Side-chain requirements for a minibinder to a phage gp6-like head-tail connector protein

The surface that the binder covers on the phage gp6-like head-tail connector protein is almost entirely helical. Aliphatic and aromatic side chains form its middle, and several glutamates line one edge. The binder, a 68-residue miniprotein, meets this surface with its second and third helices.

Target sequence: MEIEESSLAEKLKAHLHFEEGMDDSLLELYIKNAEKYVKKATGKQAEYLVIMVAGIMFEYRVSEKELGEALEAMTPFFVQEAFVDEETNEQP

Starting binder sequence: SEEAEIYREAVRLAEEAAARYPNTIFGLIFRQFVDTLERVRDRGEAGLEVLEQLYPSIRRLYRLASRQ

A model of the two together, with the target as the first chain:
């Protein structure tokens, strides 16, 4: 198991039906794609959203239609996360 | 109250879905729906607006999870 990446890959694996023989590098690809999606949707990189989006992208990796439906259903979380900046500031 | 009942119904559905699909990403997502509903339930009209967005999404994701 490659664990050099981040704890995101380990957290994601905990929530997936991860088949024996799958390369852990696929998880990194889904995490990177999820980071791009969440950044575009909210302006931020909220970890819990990245994990949820990456998991959805993994579950529906062979079905563009279902992937789109699932990501659309995530919209309320993106809206709520975008408003967090107005209530709490992320500090460097 | 009427508001409390509406939130309770949404939470019940999300908790049912989380219990049915506990070991996949859907379990995490449905638990996040519960946490969000509980966070906003005391916000009056603003909370009800969030509920109106969340409830259809809970139903849609539950349907998607059942097709797995």
């Amino acid at each position: 198991m490659e664990i050099e990446e981040s704890s995101l890959a380990e957290k994601l694996k905990a929530h997936l039906h991860f088949e024996e023989g799958m390369d852990d590098s696929l998880l990194e690809l889904y995490i990177k794609n999820a980071e791009k999606y969440v950044k575009k949707a909210t302006g931020k990189q909220a970890e819990y959203l990245v994990i949820m989006v990456a998991g959805i992208m993994f579950e529906y990796r062979v079905s563009e239609k279902e992937l789109g439906e699932a990501l659309e259903a995530m919209t309320p979380f993106f809206v709520q996360e975008a408003f967090v900046d107005e209530e709490t500031n992320e500090q460097p | 109250s009427e508001e409390a009942e509406i939130y309770r119904e949404a939470v019940r559905l999300a908790e049912e879905a989380a219990a049915r699909y506990p070991n996949t990403i859907f379990g995490l997502i449905f638990r996040q729906f519960v946490d969000t509903l509980e966070r906003v339930r005391d916000r009056g009209e603003a909370g009800l607006e969030v509920l109106e967005q969340l409830y259809p999404s809970i139903r849609r994701l539950y349907r998607l999870a059942s097709r797995q």

All structures here are computed, and every outcome is a model's rating of the predicted interface, unconfirmed by experiment. Each variant is built on the current lead, the best design up to that point, and is compared with it. Changes always refer to binder residues.

The first variant combines R43Q and L61E. In the starting design, R43 on helix 2 forms a salt bridge with target E87, and L61 on helix 3 rests against target A70. Predicted affinity falls sharply, and the model cannot place the variant with confidence. Setting a carboxylate against a nonpolar surface is a plausible cause, but the effect cannot be separated from that of removing the arginine.

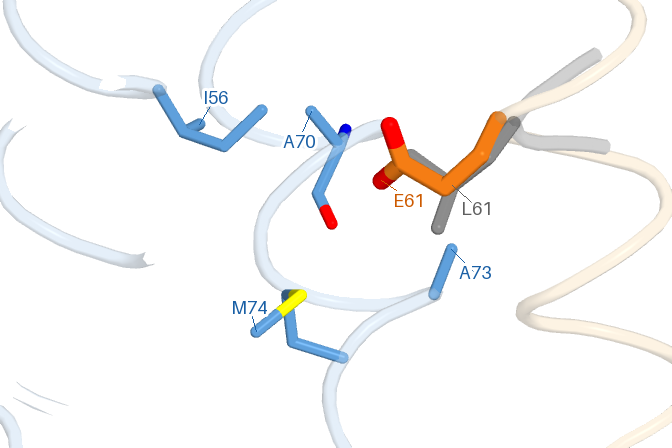
L61E, with the variant laid onto the starting design's pose, shows the old side chain in gray, the new one in orange, and target I56, A70, A73 and M74 in blue. In every panel, a dashed line is a polar contact in that particular model; the description keeps to bonds found in a majority of the models.

I29L alters a helix 2 residue that nestles among target M52, I56 and M74. This variant is expected to be a much weaker binder, and no reliable pose emerges. Leucine matches isoleucine in size and hydrophobicity but branches one carbon farther from the backbone, so the site probably selects for shape.

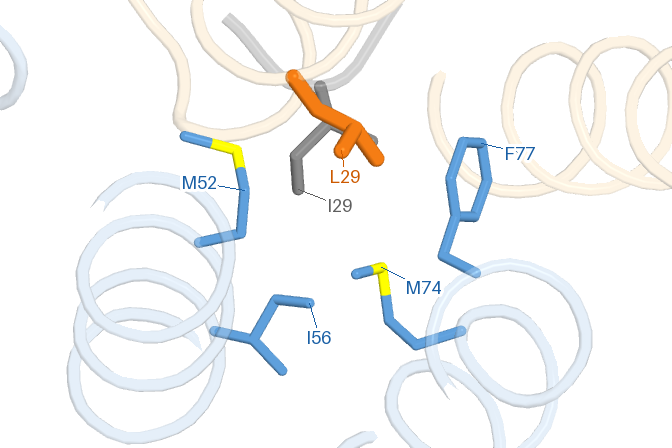
I29L is shown with target M52, I56, M74 and F77.

Near the start of helix 2, I25S replaces a residue that touches target H15, I51 and G55 and shares a backbone-to-backbone hydrogen bond with that histidine. The change is predicted to be harmful, leaving the binder's position uncertain. Serine could offer the same backbone bond, which suggests that the missing ingredient is the nonpolar packing of isoleucine.

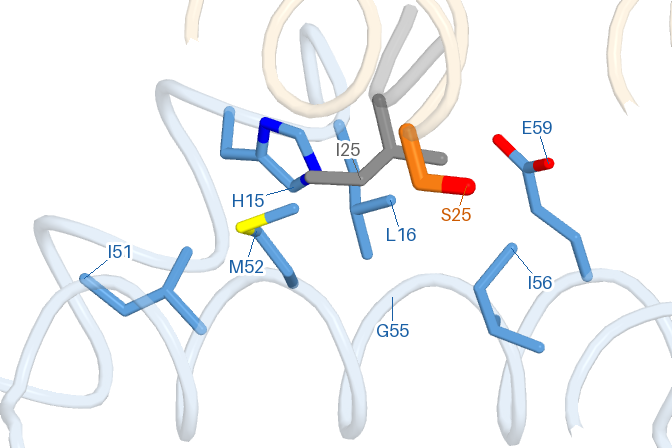
I25S is shown with target H15, I51, M52, G55 and nearby residues.

F26H changes the adjacent binder residue, whose ring lies against target Y60. Predicted affinity rises markedly. The histidine keeps that contact and adds a hydrogen bond to the tyrosine, while binder R60 gains contact with target E69 and binder L61 loses its contact with target A70. A ring that can both pack and hydrogen-bond probably suits a tyrosine partner better than a purely nonpolar one. The variant becomes the current lead, and H26 is carried forward.

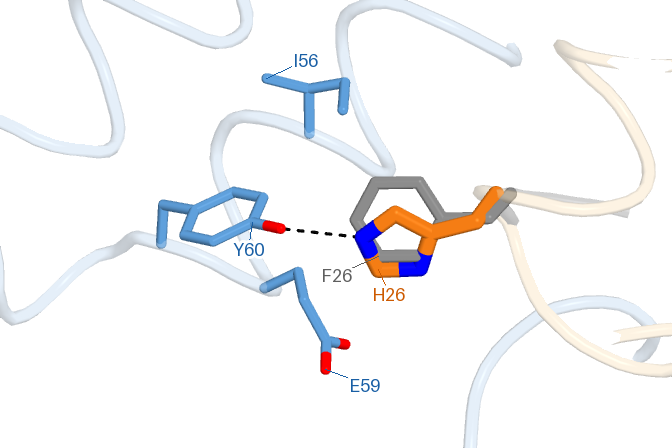
F26H is shown with target I56, E59 and Y60.

On helix 3, R60L removes an arginine that lies along target E69 and E72 and forms a salt bridge with the latter. The substitution is predicted to be harmless, though it brings no gain and is not kept. Leucine contacts target E69 and A73, and binder Q68 loses touch with target E59. Either the salt bridge contributes little, as is common for exposed ion pairs, or the new packing offsets its loss.

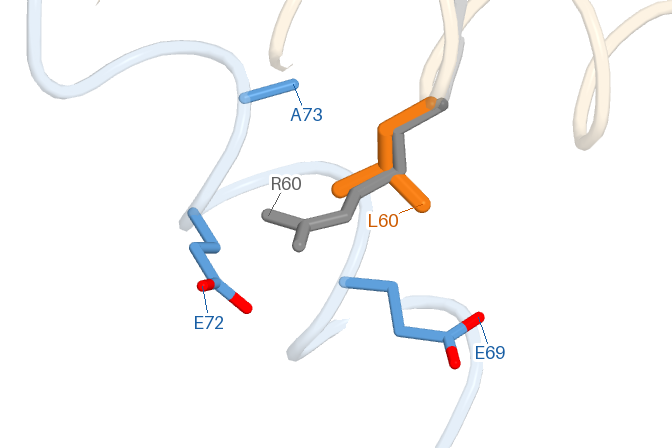
R60L is shown with target E69, E72 and A73.

A65F enlarges a helix 3 residue that only grazes target Y60. The variant is far inferior by the score. The phenylalanine does reach the tyrosine, and new contacts form between binder T36 and target Q80 and between binder L61 and target A70 and A73. However, binder I29 parts from target F77, and binder R60 loses both its contact with target E69 and its salt bridge to target E72. The bulky ring appears to shift the binder into a poorer overall fit.

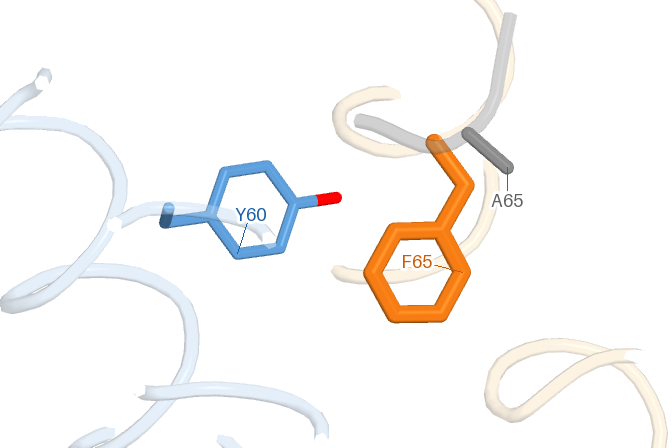
A65F is shown with target Y60.

R43K concerns a helix 2 arginine that has no persistent partner on the target in the current lead. Predicted affinity is essentially unchanged, and the lead stands. Lysine finds no steady partner either, and the contact between binder Q68 and target E59 lapses. Position 43 seems peripheral, which points to L61E as the likelier culprit in the first variant, without proving it.

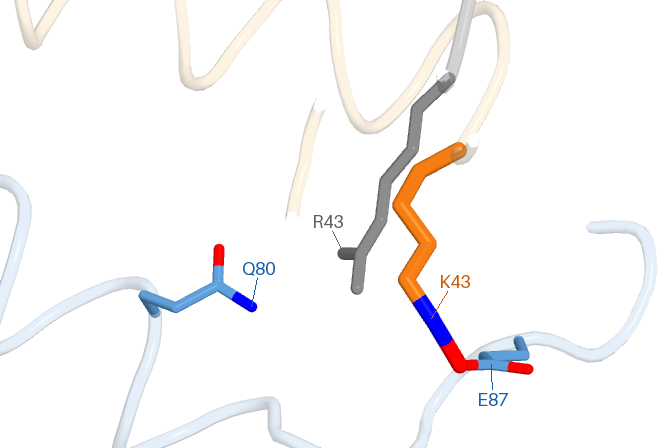
R43K is shown with target Q80 and E87.

I29N returns to the isoleucine that, in the current lead, is enclosed by target M52, I56, M74 and F77. It is predicted to destabilize the complex severely, and the model settles on no dependable arrangement. An amide buried here would presumably give up its water without finding good hydrogen-bonding partners, and, like leucine, it lacks the branching of isoleucine.

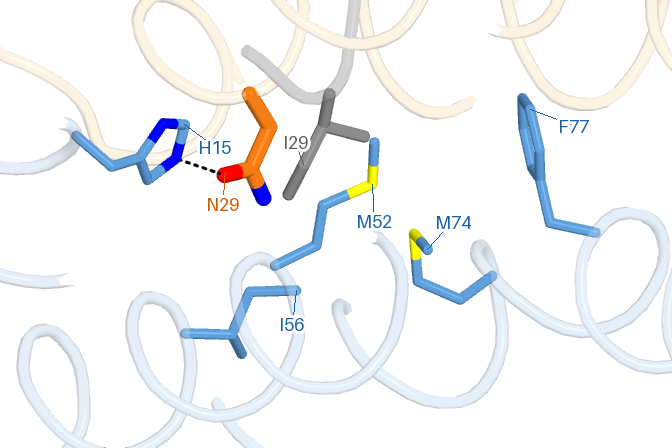
I29N is shown with target H15, M52, I56, M74 and F77.

One turn along helix 2, Q32T shortens a side chain that lies across target Y48, M52 and F77. The variant is about level with the current lead by the score and is set aside. Threonine reaches the same residues, while binder R60 picks up target A73 and binder I25 loses target M52. The position seems to need neither the length nor the amide of glutamine.

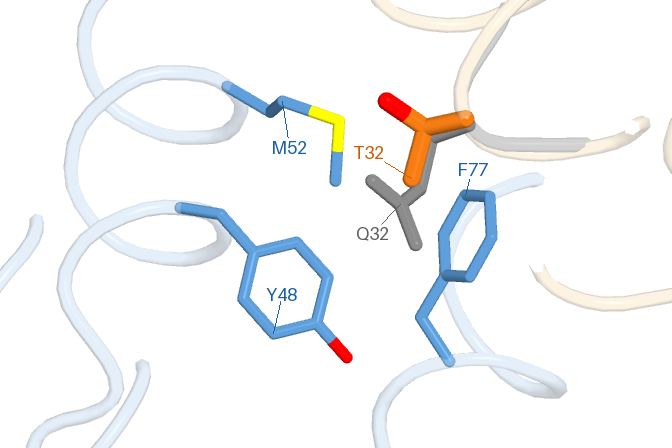
Q32T is shown with target Y48, M52 and F77.

At the end of helix 3, R67K replaces an arginine that forms salt bridges with target E66 and E69. The predicted effect is neutral, so the lead is retained. Lysine only brushes target E66, implying that these ion pairs at the rim add little to the modelled binding strength.

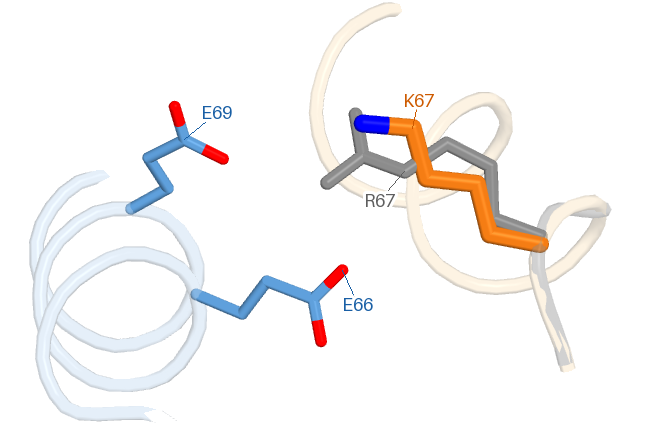
R67K is shown with target E66 and E69.

Another variant pairs I29E with R60Q. The isoleucine fills the hollow formed by target M52, I56, M74 and F77, and the arginine contacts target E69 and pairs with target E72. Predicted affinity drops steeply, with no trustworthy pose to inspect. A buried charge at position 29 is the likelier cause, given the earlier sensitivity of that site and the tolerance of position 60 for leucine, although neither change is tested alone.

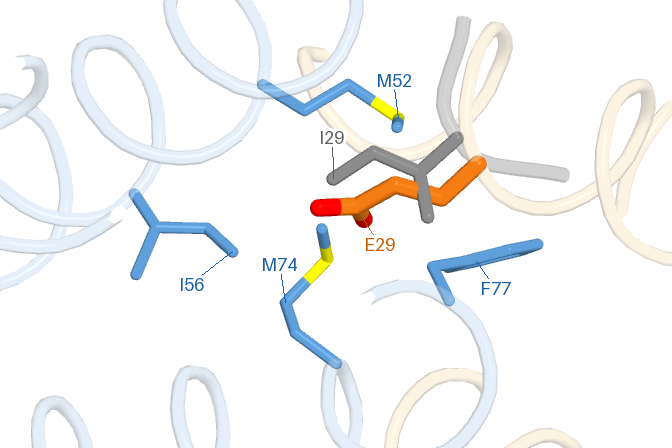
I29E is shown with target M52, I56, M74 and F77.

L28I and L54V are made together. L28 on helix 2 leans on target H15 and M52, and L54 on helix 3 on target P76. The pair is predicted to be harmless but no improvement, and is not adopted. Both new residues keep their predecessors' partners, and only the contact of binder Q68 with target E59 is lost. These sites appear less particular about aliphatic shape than position 29.

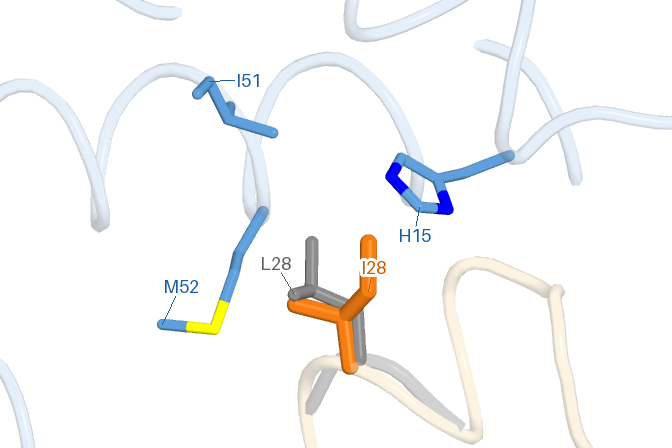
L28I is shown with target H15, I51 and M52.

S57D and A65L both fall on helix 3. S57 sits against target A73 and hydrogen-bonds to its backbone, whereas A65 is only just within reach of target Y60. The combination is predicted to be very harmful, and the binder's placement becomes unreliable. Aspartate cannot ordinarily donate a hydrogen bond to a backbone carbonyl, and it brings negative charge near target E72. Leucine may crowd position 65 as phenylalanine seems to, so either change could be responsible.

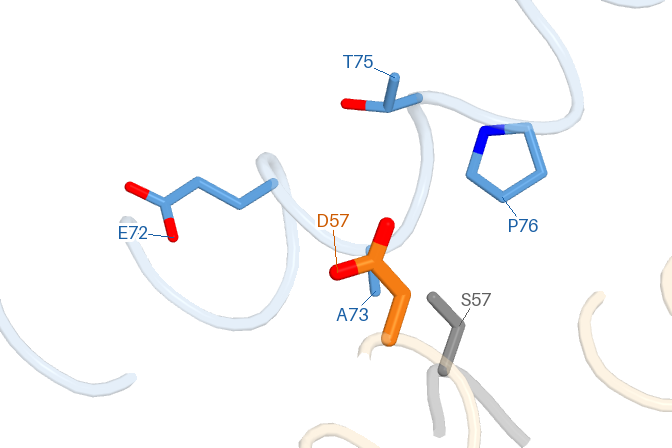
S57D is shown with target E72, A73, T75 and P76.

I25W introduces a large aromatic ring where isoleucine contacts target H15, M52 and G55 and makes its backbone bond to the histidine. The result is expected to be a far weaker binder, for which the model offers no convincing pose. Together with I25S, this suggests a recess suited to a medium-sized nonpolar group, which serine underfills and tryptophan overfills.

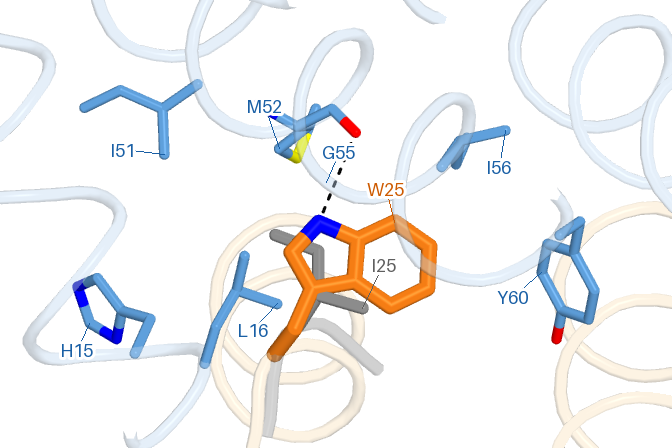
I25W is shown with target H15, M52, G55 and nearby residues.

E49A removes a helix 3 glutamate that makes no lasting contact with the target. Predicted affinity barely moves, and the change is dropped. Alanine is likewise out of contact, as fits a position outside the interface. The hydrogen bond from binder S57 to target A73 and the contact of binder Q68 with target E59 both disappear, so neither seems indispensable.

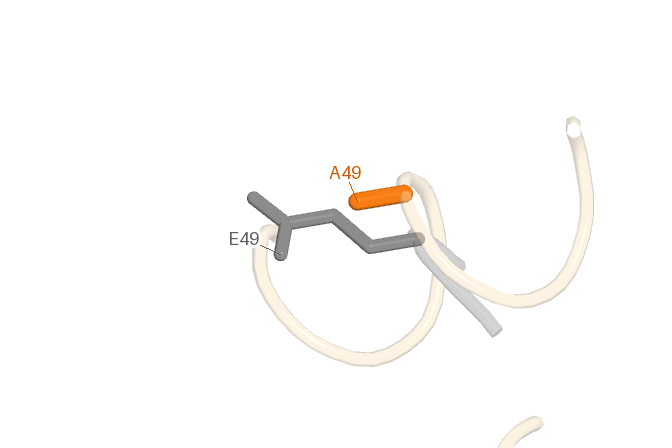
E49A is shown with no target residue close enough to be drawn.

F33Y and L61M alter both interface helices at once. F33 on helix 2 rests on target F77, and L61 on helix 3 lightly touches target I56 and A73. Together they are predicted to stabilize the complex. Tyrosine keeps the contact with target F77 and adds a hydrogen bond to the backbone of target A73, while methionine settles onto target A70 and A73. Binder T36 now reaches target F77 and Q80 and binder R60 reaches target A73, though binder I29 loses target M74. The added hydroxyl and the flexible methionine may both help, and their shares are unresolved. This variant becomes the current lead, with both changes carried forward.

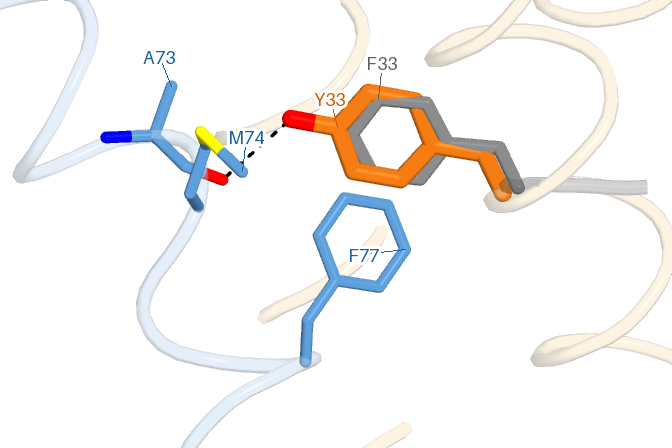
F33Y is shown with target A73, M74 and F77.

Q32H is combined with R67K, replacing the glutamine that spans target Y48, M52 and F77 and the arginine that pairs with target E66 and E69. By the score the variant is neither superior nor inferior, and the lead stays. Histidine preserves the glutamine's contacts, and lysine keeps a salt bridge to target E66 alone. This agrees with the tolerance seen earlier at each position.

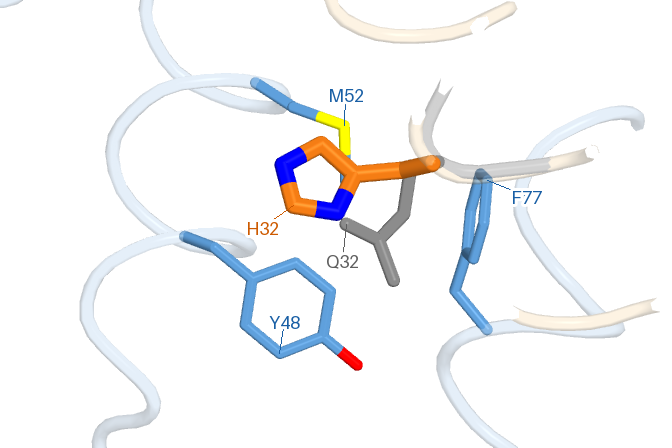
Q32H is shown with target Y48, M52 and F77.

Y33I exchanges the tyrosine, which touches target F77 and bonds to the backbone of target A73, for an aliphatic residue. Predicted affinity falls a long way. Isoleucine still meets target F77 but cannot make the hydrogen bond. Binder H26, T36 and M61 lose packing against target Y60, F77 and A73, respectively, and new contacts of binder I25, I29 and L54 with target E59, M74 and F77 do not compensate. The aromatic ring probably helps seat both helices, but because ring and hydroxyl are removed together, the value of the hydroxyl itself remains open.

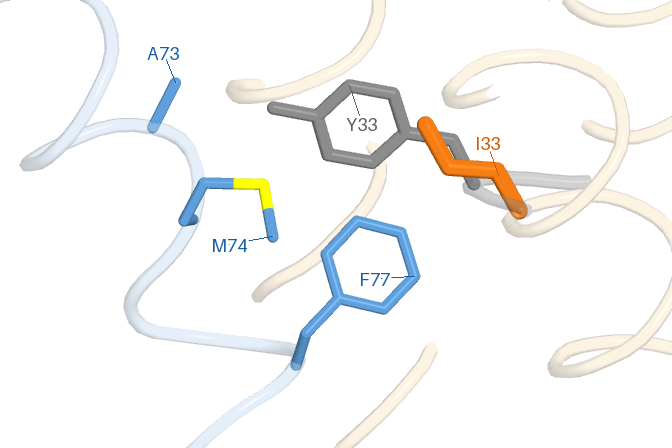
Y33I is shown with target A73, M74 and F77.

The best design overall therefore carries F26H, F33Y and L61M. It is expected to be a much stronger binder than the starting design, and its interface is modelled with confidence.

Final binder sequence: SEEAEIYREAVRLAEEAAARYPNTIHGLIFRQYVDTLERVRDRGEAGLEVLEQLYPSIRRMYRLASRQ

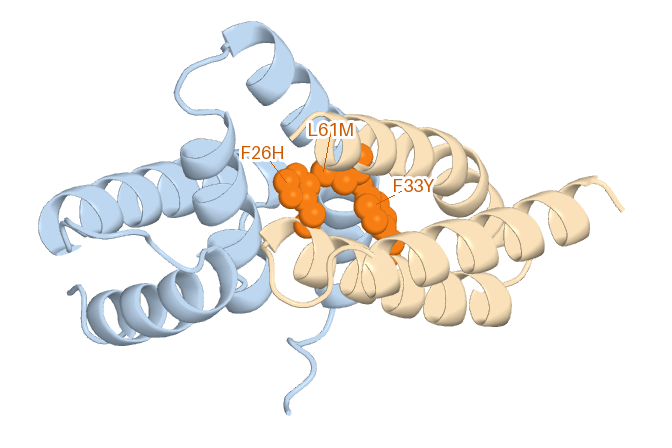
The whole final complex is shown with the target in pale blue, the binder in pale orange and the side chains that differ from the start as orange spheres.

For this target, the predictions favor an interface anchored by binder positions 25, 26, 29 and 33. They favor isoleucine at 25, beside target H15 and G55, and at 29, against target M52, I56 and F77. They also favor rings that can hydrogen-bond, with histidine at 26 facing target Y60 and tyrosine at 33 spanning target F77 and the backbone of target A73. On helix 3, the preferred design has methionine at 61 over target A70 and A73, a small serine at 57 and alanine at 65, although the evidence for 57 and 61 comes only from paired changes. Binder positions 28 and 54 accept the similar aliphatic residues tried, and 32, 43, 49, 60 and 67 also allow some latitude, with the salt bridges at the rim counting for little. The predictions disfavor a very small or very large residue at 25, even a conservative replacement at 29, an aliphatic residue in place of the ring at 33, bulk at 65 and, less certainly, negative charge at 57 or 61.